Interviewer: The target is a bacterial Activator of Hsp90 ATPase homologue 1/2-like C-terminal domain-containing protein.

Target sequence: MQNSIEIHALVASDTKKVWDYYTNPIHITKWNFADPSWHCPSAKVNLTKGGTYLARMEAKDGSFGFDFEAIFDEIKEFQFFSYTMTDQRKVTVTFLDNQSNTEVIVKFEPENENPIEMQKDGWQSILNNFKQYVETHS

Starting nanobody, numbered sequentially along the chain: EVQLVESGGGQVETGGSLRLSCQASGSASNGFAMAWFRQRPGKEREFVATIINIGGIKTYGSSVKGRFTISRDNAKSTVYLQMNSLKPEDTAVYYCYAVKNGVESWGQGTQVTVSS

Designer: All structures and binding outcomes here are computed predictions, with none measured experimentally.

Interviewer: What does N53S do in the nanobody's CDR2?

Designer: It ranks higher than the starting design and becomes the reference. Both asparagine and serine rest against the target's M118, so the contacts don't explain the gain. A smaller side chain may simply fit better beside that helix.

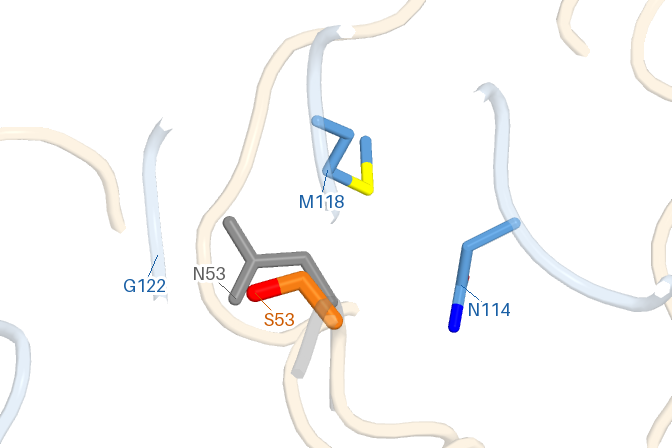
N53S near target N114, M118 and G122, with the old side chain gray, the new one orange and target residues blue. Only one of the repeated predictions is pictured each time, with dashes for its possible hydrogen bonds; the description keeps to bonds found in a majority of the models.

Interviewer: And A33G, in CDR1?

Designer: The calculation strongly disfavors it. The alanine lies against the target's F64, and with glycine no reliable binding pose emerges. Losing the methyl group may both remove packing and loosen the loop.

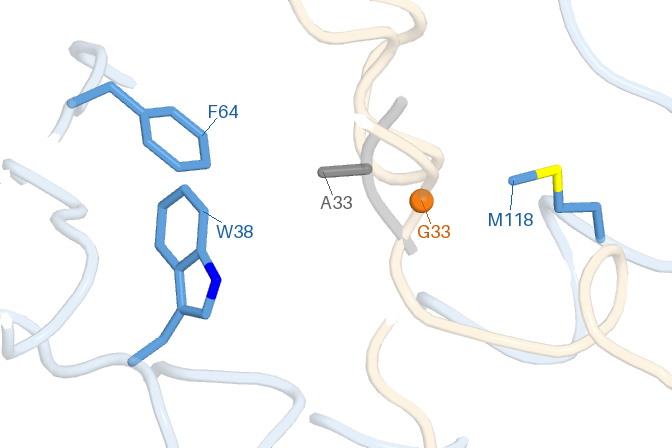
A33G with target W38, F64 and M118.

Interviewer: How does G102H fare in CDR3?

Designer: It is expected to reduce affinity sharply. G102 makes a backbone hydrogen bond to the target's D35, whereas the histidine mutant has no convincing placement. A ring may crowd this close approach or disturb the loop's shape.

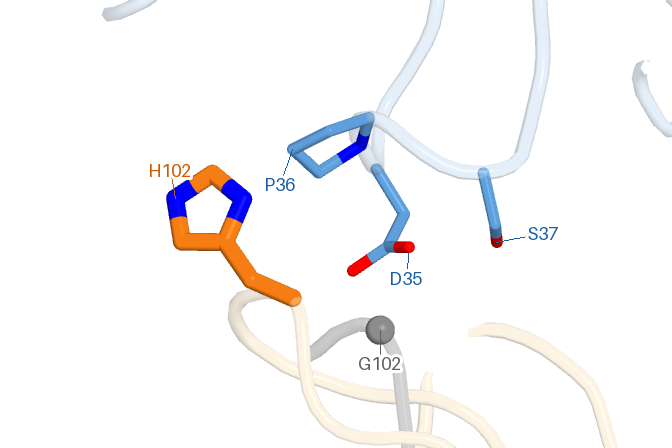
G102H beside target D35, P36 and S37.

Interviewer: What about F32H in CDR1 together with I57M in CDR2?

Designer: The pair ranks far lower, and the pose becomes uncertain. In the reference, F32 nestles against target A34, D35 and W38, while I57 contacts target F66. The more polar histidine could be a poor partner for tryptophan, but this mutant alone cannot separate the mutations.

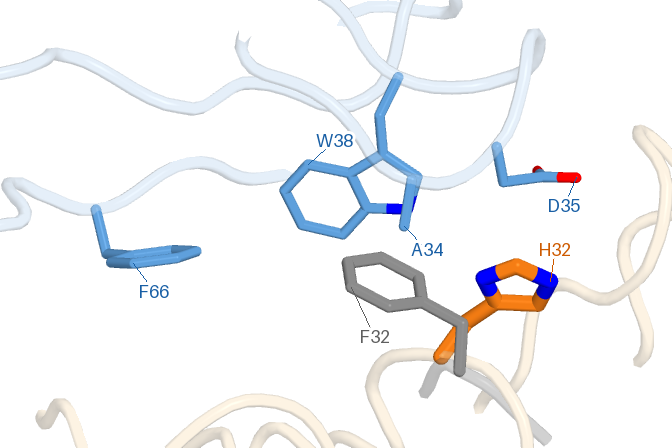
F32H with target A34, D35, W38 and F66.

Interviewer: What happens with S29G in CDR1?

Designer: Its rank is essentially unchanged, so the reference keeps serine. Either residue only grazes the target's M118, which suggests this side chain contributes little.

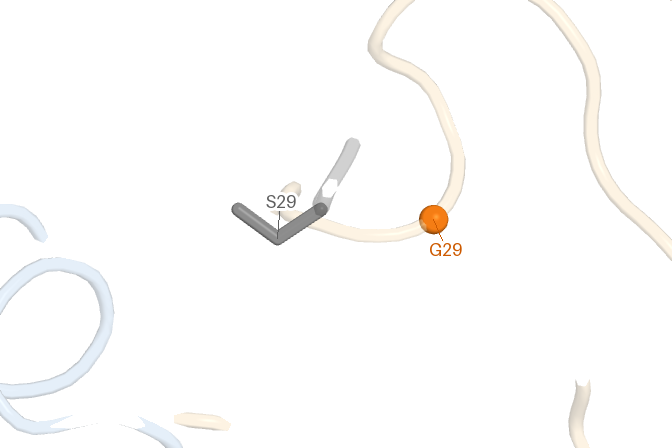
S29G, with the old binder laid onto the new pose and no target residue close enough to draw.

Interviewer: And I54E, in CDR2?

Designer: That is predicted to destabilize the complex severely. I54 sits in a hydrophobic pocket formed by target M57, F66, G122, W123 and I126. Glutamate gives no dependable pose, probably because burying a charge there costs too much.

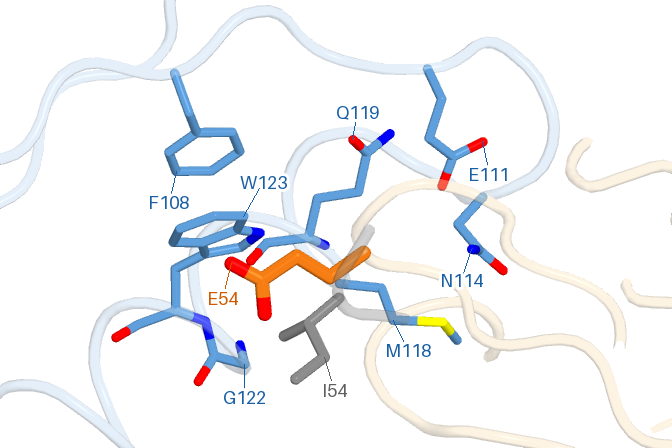
I54E laid onto the earlier design's pose, with target F108, E111, N114, M118, Q119, G122 and W123.

Interviewer: How about T50G with I54V, both in CDR2?

Designer: The calculation favors this mutant, and both mutations enter the reference. T50's contact with target F64 disappears. V54 keeps target G122, W123 and I126 but no longer reaches M57 or F66. Meanwhile, the nanobody's framework R72 gains packing and a backbone hydrogen bond with target E113. Trimming may let the nanobody settle differently, though I can't yet credit either mutation.

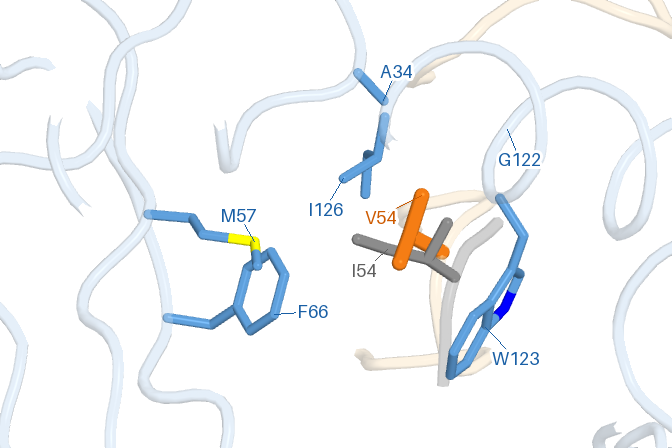
I54V with target A34, M57, F66, G122, W123 and I126.

Interviewer: What does G102I do in CDR3?

Designer: It ranks lower. Isoleucine preserves the backbone bond to target D35 and adds contact with P36. Elsewhere, the nanobody's A33 and T59 pick up target F64 and F66, respectively, but its I52 loses target W38. Taken with histidine, this suggests that bulk at 102 disturbs the fit even when it adds contacts.

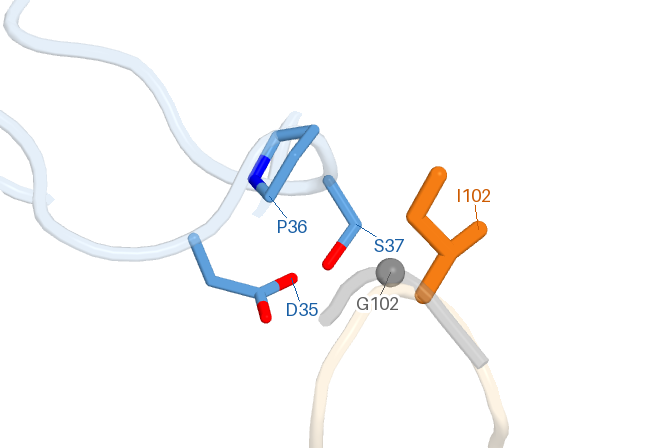
G102I beside target D35, P36 and S37.

Interviewer: And I52R, in CDR2?

Designer: A large drop in affinity is expected. I52 lies against the target's aromatic W38, F64 and F66 and makes a backbone hydrogen bond to N114. Arginine leaves the pose unresolved, plausibly because it is too long and too polar for that cluster.

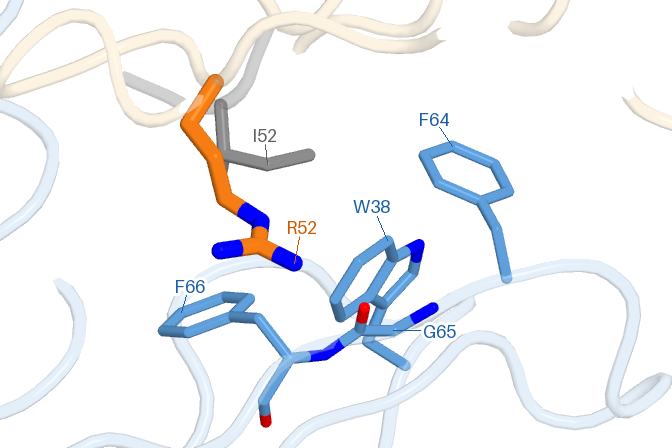
I52R laid onto the earlier design's pose, with target W38, F64, G65 and F66.

Interviewer: Where does S53G land?

Designer: It ranks far below the reference. Serine contacts the target's M118, while glycine yields no trustworthy pose. Smaller is therefore not always better here: the loop may need a side chain for packing or to restrain its backbone.

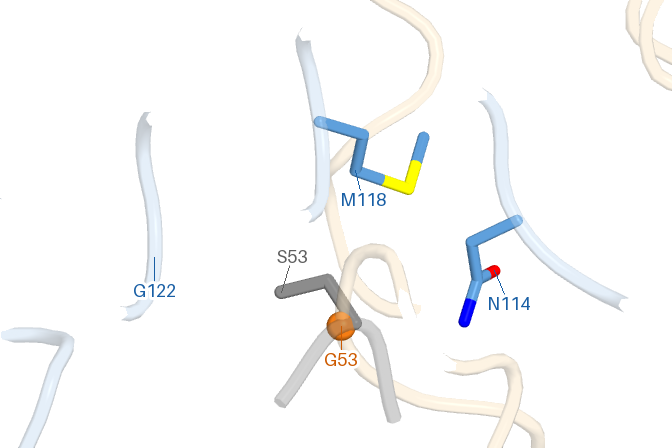
S53G laid onto the earlier design's pose, with target N114, M118 and G122.

Interviewer: What about V99S in CDR3?

Designer: It is disfavored by the calculation. Valine only brushes target D35 and S37, whereas serine hydrogen-bonds to both, and the nanobody's A33 gains contact with target W38. However, its T59 and N74 lose their hydrogen bonds to the backbones of target G65 and E113, respectively. The local gains seem to cost a better fit elsewhere.

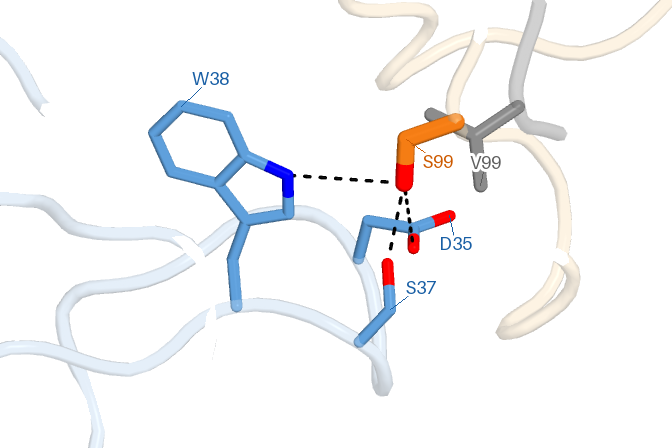
V99S with target D35, S37 and W38.

Interviewer: And V99W?

Designer: Tryptophan is predicted to destabilize the complex greatly. Valine's light contact with target D35 and S37 gives way to no credible pose at all. The large ring probably lacks room, and with serine also falling short, a compact nonpolar residue seems to suit this position.

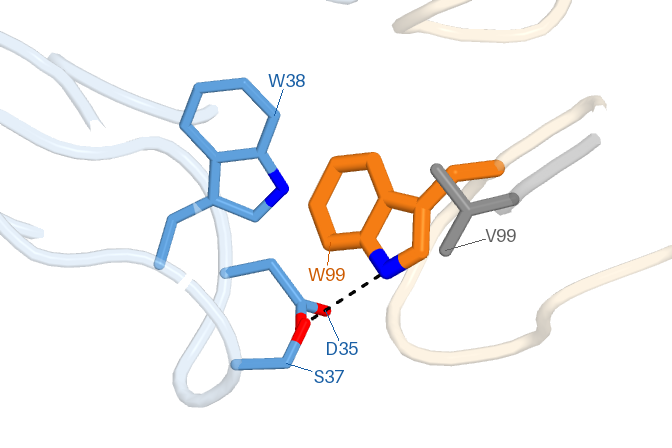
V99W with target D35, S37 and W38.

Interviewer: What does I57M do by itself?

Designer: Predicted affinity stays about level, and isoleucine remains. Both side chains lean on the target's F66. This points to F32H as the likelier cause of the earlier pair's poor result, although the reference has changed since then.

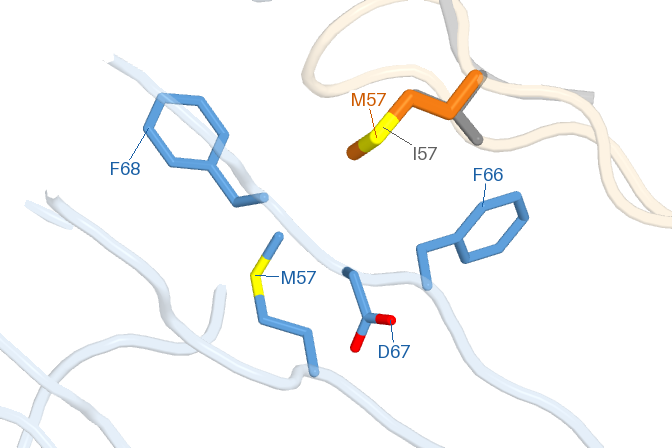
The nanobody's I57M with target M57, F66, D67 and F68.

Interviewer: How do I51H and K58Y fare together in CDR2?

Designer: They are heavily disfavored by the calculation, with no clear pose. I51 only skims target E113 and N114, but K58 lies along E113 and forms a salt bridge with it. Tyrosine cannot supply that positive charge, though histidine at 51 might also upset the loop, so the cause stays open.

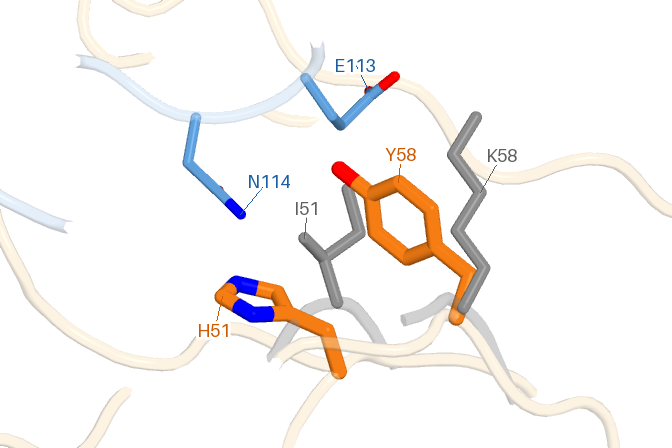
K58Y and I51H laid onto the earlier design's pose, with target E113 and N114.

Interviewer: And G55K with G56D, in the same loop?

Designer: This mutant ranks much lower and lacks a reliable pose. In the reference, G55 makes a backbone hydrogen bond to target R89, and G56 to target E111. The mutations could put like charges beside each of those partners, and the turn may need glycine's flexibility. Their individual effects are unknown.

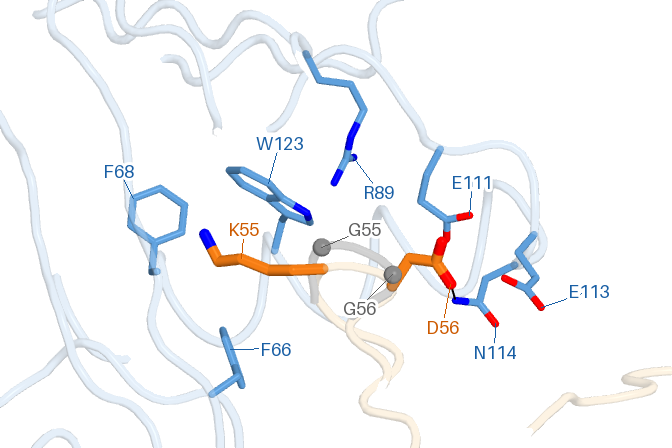
G55K and G56D with target F66, F68, R89, E111, E113, N114 and W123.

Interviewer: What happens on restoring isoleucine with V54I?

Designer: The calculation has no real preference, so valine stays. Isoleucine keeps target G122, W123 and I126 and also reaches A34, F66 and F68, without evident benefit. The pocket appears to accept either branched hydrophobic residue, which suggests T50G drove the gain when it came with I54V.

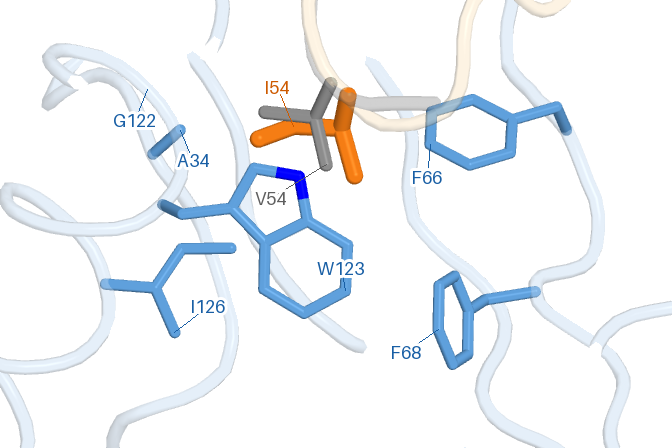
V54I with target A34, F66, F68, G122, W123 and I126.

Interviewer: And I57T?

Designer: It is expected to enhance affinity and joins the reference. The side chain trades target F66 for E111 and E113, while the nanobody's V54 gains contact with target A34. A small polar residue may suit those acidic neighbors better than isoleucine or methionine, although no new hydrogen bond is evident.

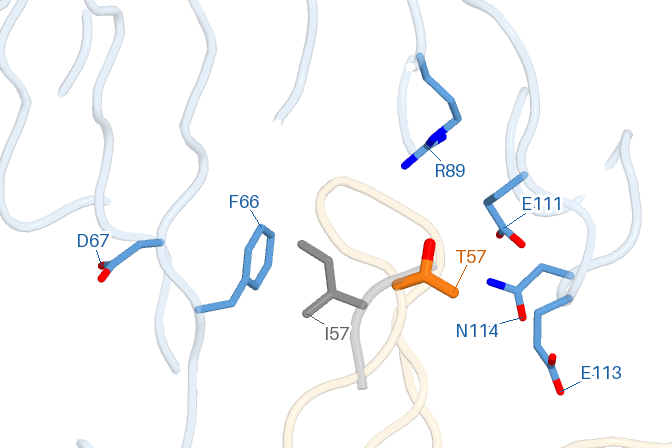
I57T with target F66, D67, R89, E111, E113 and N114.

Interviewer: Which design comes out best overall?

Designer: The one carrying T50G, N53S, I54V and I57T. It ranks far higher than the start, and its interface is predicted with confidence.

Final sequence: EVQLVESGGGQVETGGSLRLSCQASGSASNGFAMAWFRQRPGKEREFVAGIISVGGTKTYGSSVKGRFTISRDNAKSTVYLQMNSLKPEDTAVYYCYAVKNGVESWGQGTQVTVSS

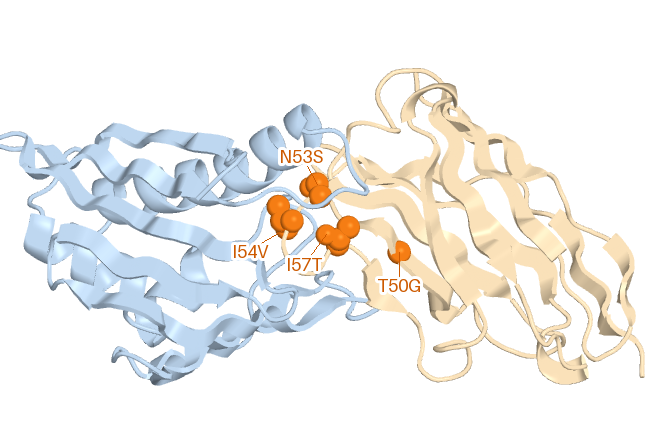
The final complex, with the target pale blue, the nanobody pale orange and side chains that differ from the start as orange spheres.

Interviewer: So what does this target want from a binder?

Designer: The predictions favor an interface built around CDR2, with nonpolar side chains meeting the target's aromatic residues. The nanobody's I52 covers target W38, F64 and F66, and valine or isoleucine at 54 fills the pocket by target W123 and I126. Its F32 rests on target W38, and alanine is preferred to glycine at 33. Its A35, F37, F47 and Y97 surround target F64, though no mutant probes them.

Polar contacts complete the modelled interface. The nanobody's K58 pairs with target E113, R72 and N74 hydrogen-bond to that same loop, and T59 bonds to the backbone of target G65. Backbone hydrogen bonds link its G55 to target R89, and its N101 and G102 to target D35.

Around these anchors, the calculation favors compact residues: serine at 53, threonine at 57, valine at 99, glycine at 102, and probably glycine at 50, 55 and 56. It argues against charge at 52 or 54, bulk at 99 or 102, and removing the side chain at 33 or 53. Extra contacts alone are a poor guide, since the predictions favor a mutation only when the whole interface accommodates it.